# Shaping a minibinder against a Paenibacillus YgiT-type zinc finger protein

The target was a YgiT-type zinc finger domain protein from Paenibacillus, possibly a single domain of the full protein. The modelled site was a mostly helical surface bearing both nonpolar and charged side chains.

Target sequence: MQKGYCCGQPIHLCLRTVVFQQKVEIENVPIYSCEACGKSVVYSSVKPKVTELIDTLGPKPEKQILRFEDVSEIACLIVRLACSSEDGYGFKQAVEERVNELLDLLLLATSVGDMGWAGEIRSRLAQISEHMLSDDRLQEVFADRTSG

Starting minibinder, 82 residues: SPPWAHEFAREGEGKLILVLLIDARVPDEETEEVIRENRELARRSRARFLVIRAEEGSERWQRLRALQRENEALYLAVVAAN

All structures and binding outcomes were computed rather than measured. The starting sequence, which could not be placed reliably on the target, served as the first working design. Mutations were carried forward only where stated.

## The binder's first loop and strands

Following W4V/R48H, the target was predicted to be bound worse than by the working design. The mutations shrank a loop side chain and replaced a strand 3 arginine with a mostly neutral histidine. Neither design had a dependable pose, so contacts could not explain the decline.

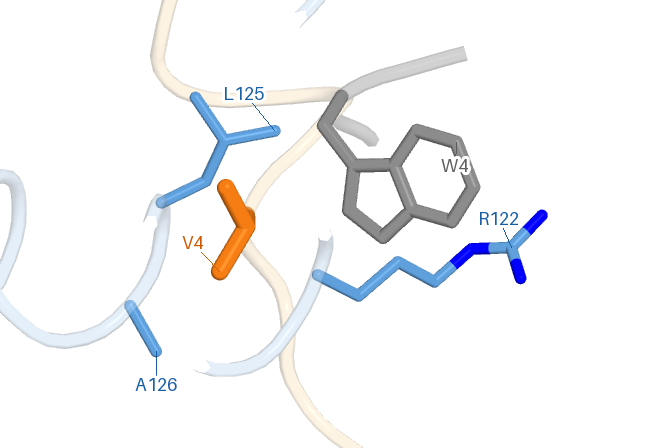
W4V near target R122, L125 and A126, with the old binder laid onto the new pose, the old side chain gray, the new one orange and target residues blue. The close-ups each come from a single predicted structure, whose polar contacts are dashed; the discussion ignores those that don't recur across predictions.

The binder with F8W/I52W was expected to bind less avidly than the working design. Bulky tryptophans entered strands 1 and 3, but the placement remained uncertain and offered no structural explanation.

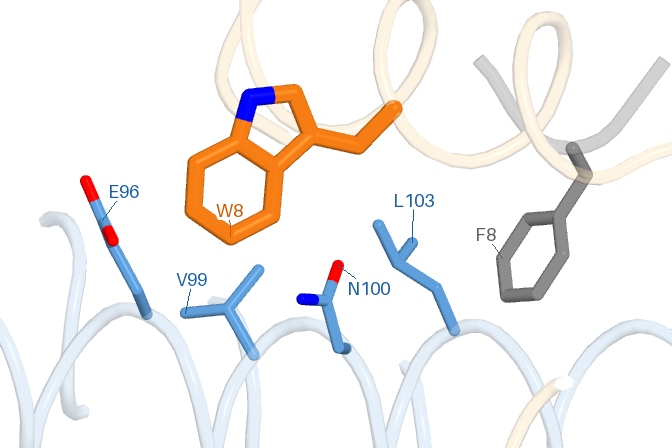
F8W near target E96, V99, N100 and L103, with the old binder laid onto the new pose.

Variant W4Y/I52V behaved in the model as a greatly improved binder and became the working design. A defined pose emerged, with V52 on strand 3 resting against target W117, while the binder's loop residue Y4 made no lasting contact. Valine, one carbon smaller than isoleucine, may have fitted better beside the indole ring, although neither mutation was tested alone.

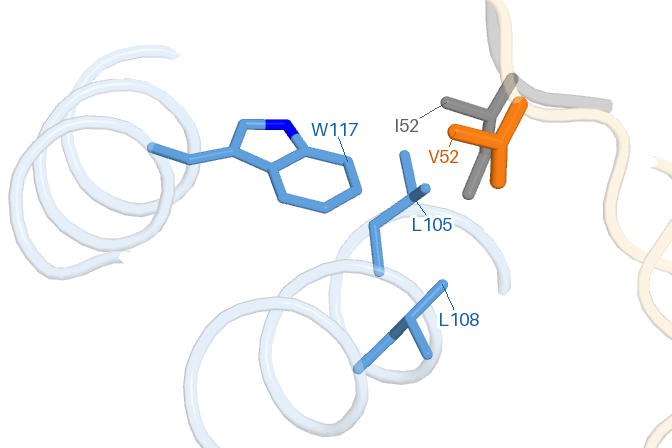
I52V beside target L105, L108 and W117.

For V52L/L67I, the prediction was far worse binding. Binder V52 had met target W117, and L67 on helix 2 had met target V112; afterward, no reliable pose remained. Both replacements were still hydrophobic, suggesting that size or branching mattered at one or both positions.

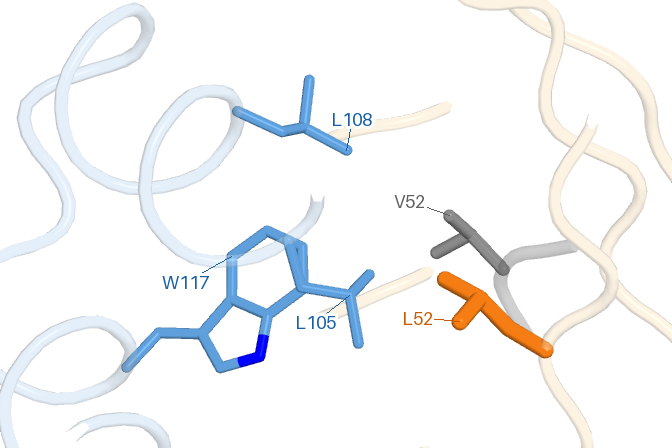
V52L beside target L105, L108 and W117.

Following G12N/V52F, the target was predicted to be bound far more weakly than by the working design. Binder G12 on strand 1 had only grazed target L107, and the variant could no longer be placed with confidence. Phenylalanine may have crowded target W117, or the polar asparagine may have suited its leucine neighbour poorly.

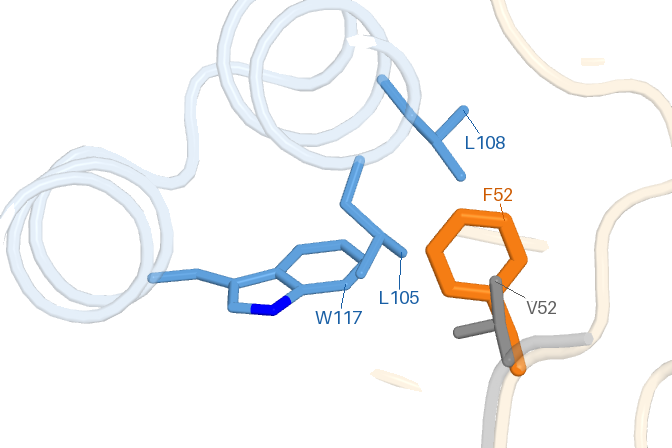
V52F near target L105, L108 and W117, with the variant laid onto the earlier pose.

## The nonpolar patch and its charged borders

The binder with I17Y/D28E was expected to bind less avidly than the working design. On strand 2, tyrosine lay against target D104 as isoleucine had. On helix 1, E28 kept the salt bridge to target R67 but brought its negative charge near target D70, a plausible source of repulsion. Binder F8 and V19 gained packing, while binder R48 lost its contacts with target N100 and D104.

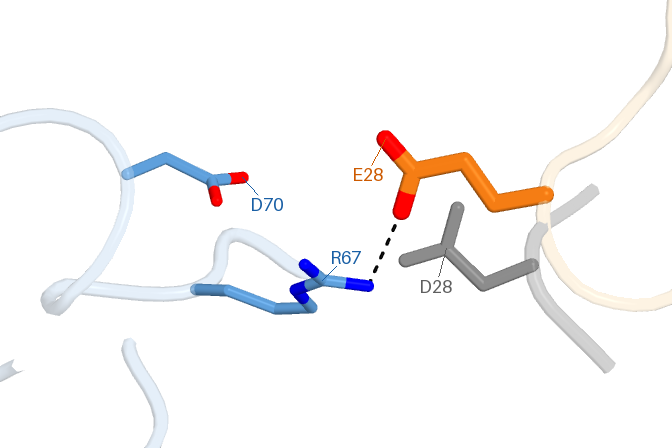
D28E beside target R67 and D70.

Variant R10A/L64E was modelled as a severely compromised binder. Its pose was unresolved. Previously, R10 on strand 1 had merely brushed target L107, L108 and S111, whereas L64 on helix 2 had nestled against target L108 and W117. The cost of placing a carboxylate on that nonpolar patch seemed the likelier cause.

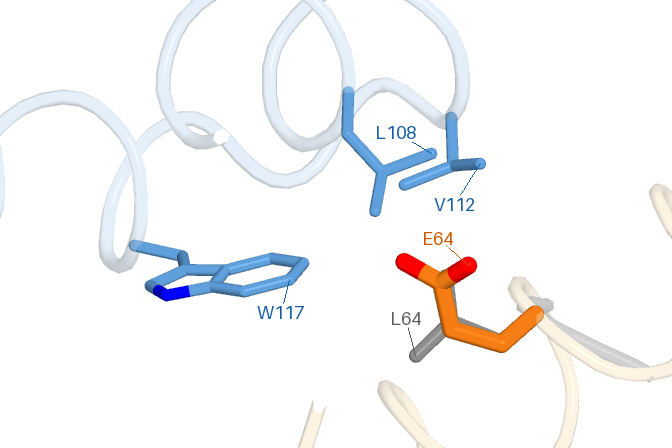
L64E near target L108, V112 and W117, with the variant laid onto the earlier pose.

For R10V/E32R, the prediction was essentially no difference from the working design. Binder V10 still skimmed target L107 and L108, and position 32 on helix 1 made no steady contact with either charge. Binder E13 and V19 picked up packing against target L107 and L108, respectively, without evident benefit.

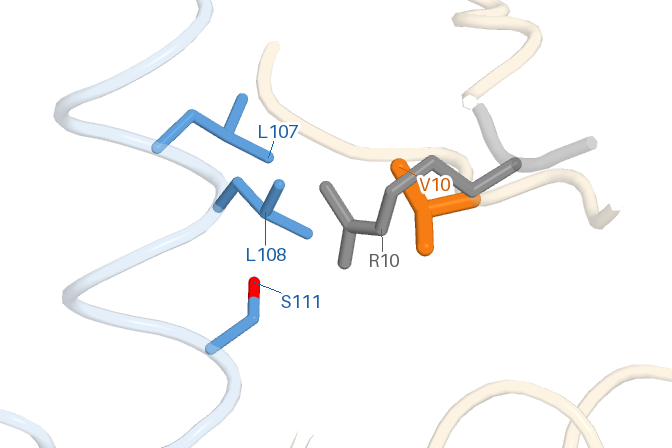
R10V beside target L107, L108 and S111.

## The binder's helices

Following D28S/R60L, predicted binding was far weaker than for the working design. Serine gave up the salt bridge to target R67. On helix 2, R60 had paired with target D114 and lain against target W117, but leucine instead met target L105 in a different pose. Either lost charge pair may have helped orient the binder.

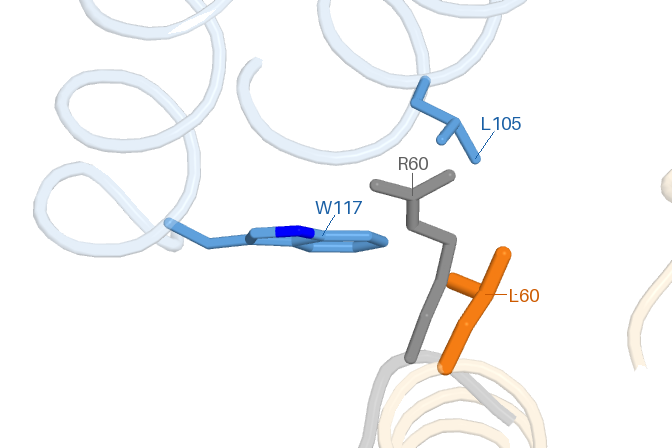
R60L near target L105 and W117, with the old binder laid onto the new pose.

The binder with R10Y/R60Y was expected to bind much less avidly than the working design. It had no trustworthy placement. Tyrosine offered a packing surface but could not reproduce the salt bridge from binder R60 to target D114. Position 10 had tolerated valine, though a bulky ring there might also have contributed.

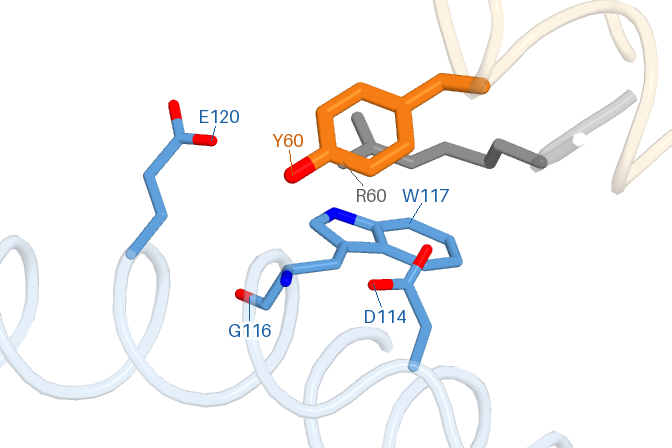
R60Y beside target D114, G116, W117 and E120.

Variant I17F/D28R behaved computationally as an improved binder and became the working design. Binder F17 preserved the packing on target D104. Binder R28 formed a salt bridge with target D70 while still touching the like-charged target R67, which now paired with binder E29. This rearranged charge network may have helped, but binder E13 and V19 also gained packing on the target's leucines. Meanwhile, binder F8 lost contact with target L108, and binder R48 with target N100.

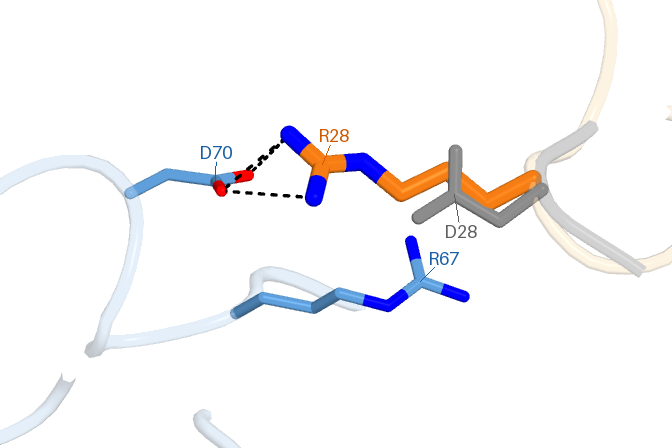
D28R beside target R67 and D70.

## The target's loop and neighbouring acids

For E13S/R63L, the prediction was far worse binding than for the new working design. In a binder loop, serine lost the contact E13 had made with target L107. On helix 2, L63 still touched target V112 but lacked arginine's packing on target D114 and its hydrogen bond to the target G113 backbone. New packing by binder F8 did not compensate.

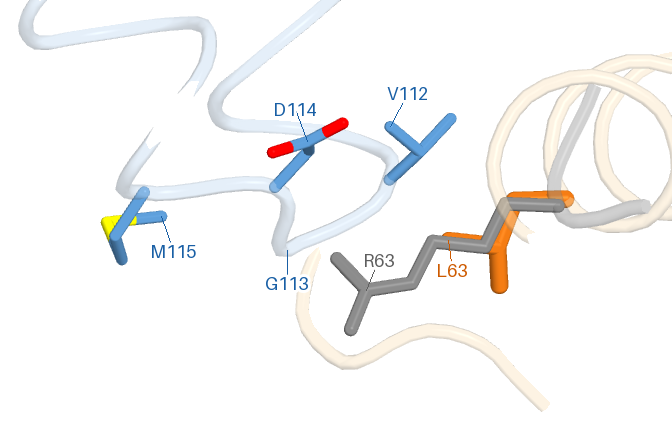
R63L beside target V112, G113, D114 and M115.

Following R60E/R63L, the target was predicted to be bound far worse than by the working design. No dependable pose survived. Binder R60 had formed salt bridges with target D114 and E120, so glutamate probably turned attraction into repulsion, while leucine's side chain could not donate a hydrogen bond to the target loop.

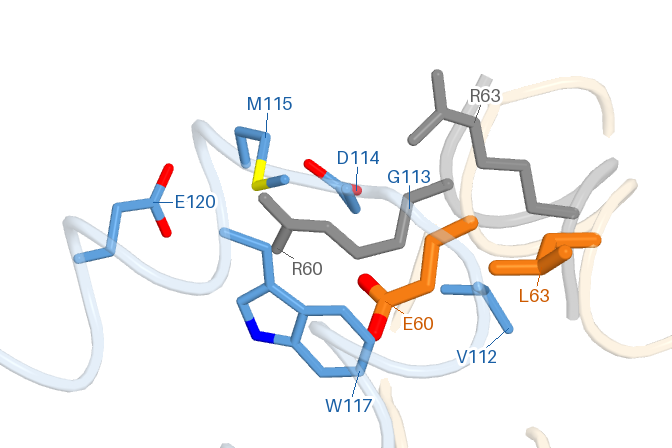
R60E/R63L near target V112, G113, D114, M115, W117 and E120, with the variant laid onto the earlier pose.

The binder with R48H/R63H was expected to bind much less avidly than the working design. On strand 3, H48 traded a salt bridge to target D104 for a hydrogen bond, and binder H63 retained only the contact with target V112. The pose shifted, and binder E13 left target L107. Histidine plausibly lacked the reach or charge needed at one or both positions.

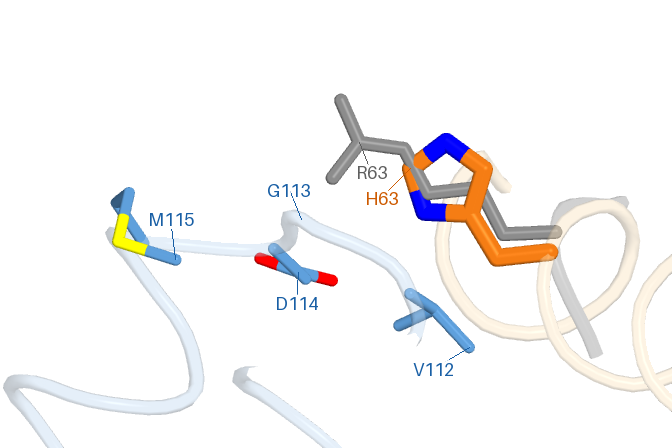
R63H beside target V112, G113, D114 and M115.

Variant R28E/R48Y was modelled as a severely compromised binder. It could not be positioned reliably. The binder's two arginines had paired with target D70 and D104, respectively, and replacing them with an acid and a neutral ring probably spoiled the charge match.

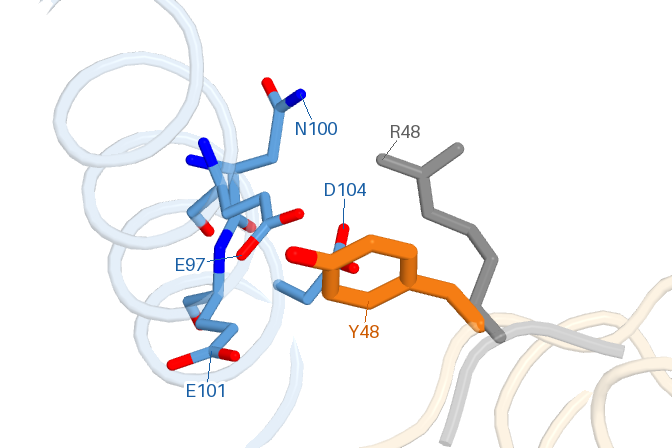
R48Y near target E97, N100, E101 and D104, with the variant laid onto the earlier pose.

For R48K/R63A, the prediction was worse binding. Lysine preserved both the packing and the salt bridge with target D104, whereas alanine reached only target V112. This pointed toward binder position 63, although the contacts of binder E13 with target L107 and binder E29 with target R67 also disappeared.

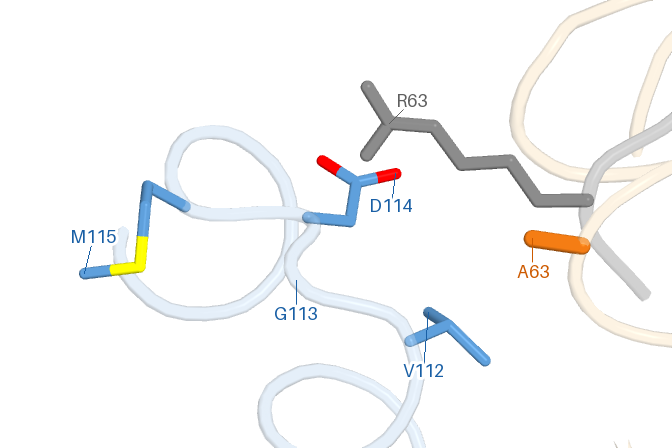
R63A beside target V112, G113, D114 and M115.

## The strands facing the target helix

Following G12L/L50H, the target was predicted to be bound better than by the working design, and both mutations were kept. On strand 1, G12 had made no lasting contact, but leucine reached target L107, L108 and S111. On strand 3, H50 maintained leucine's packing against target D104 and L105, adding a contact with target E101 and a hydrogen bond to D104. Greater nonpolar burial, a better polar match, or both could explain the gain.

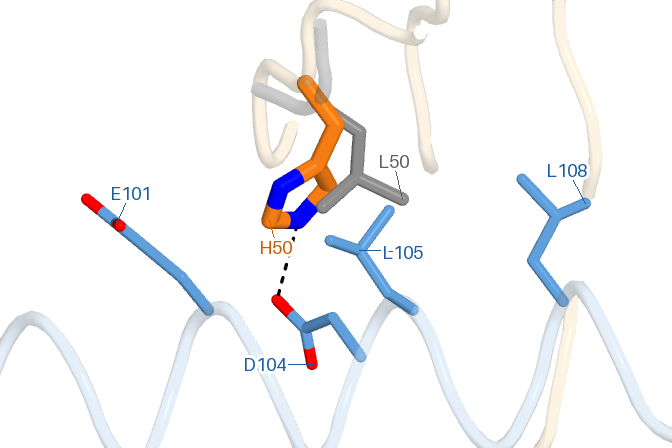
L50H beside target E101, D104, L105 and L108.

## The whole interface

The best design overall carried W4Y/G12L/I17F/D28R/L50H/I52V. It had a confidently modelled interface and was predicted to bind far better than the start.

Final sequence: SPPYAHEFARELEGKLFLVLLIDARVPREETEEVIRENRELARRSRARFHVVRAEEGSERWQRLRALQRENEALYLAVVAAN

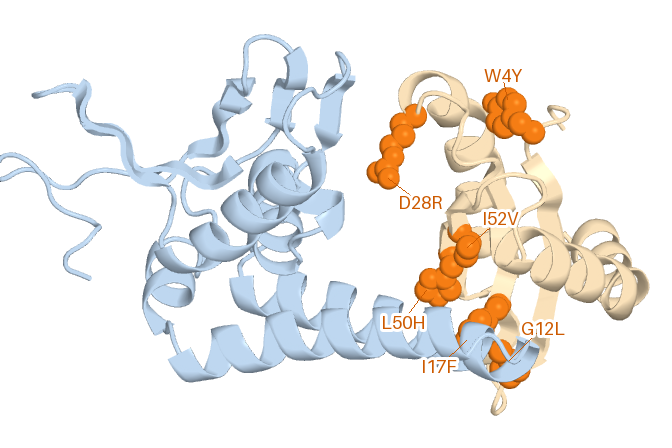
The final complex, with the target pale blue, the binder pale orange and side chains that differ from the start as orange spheres.

The predictions favored a closely fitted hydrophobic centre, with binder L12, V19, V52, L64 and L67 covering target L107, L108, V112 and W117. Beside it, they favored binder E13 against target L107, and binder F17 and the hydrogen-bonding H50 against target D104.

Around this centre, they favored long, positively charged binder side chains: R28 facing target D70, R48 (or possibly lysine) facing target D104, R60 bridging target D114 and E120, and R63 reaching the target G113 backbone. Binder E29 supplied an acidic partner for target R67.

They disfavored variants with anything larger than valine at binder position 52, isoleucine at 67, glutamate at 28, 60 or 64, or the loss of arginine at 60 or 63. Because every mutation was tested in a pair, these preferences for individual positions remained inferences.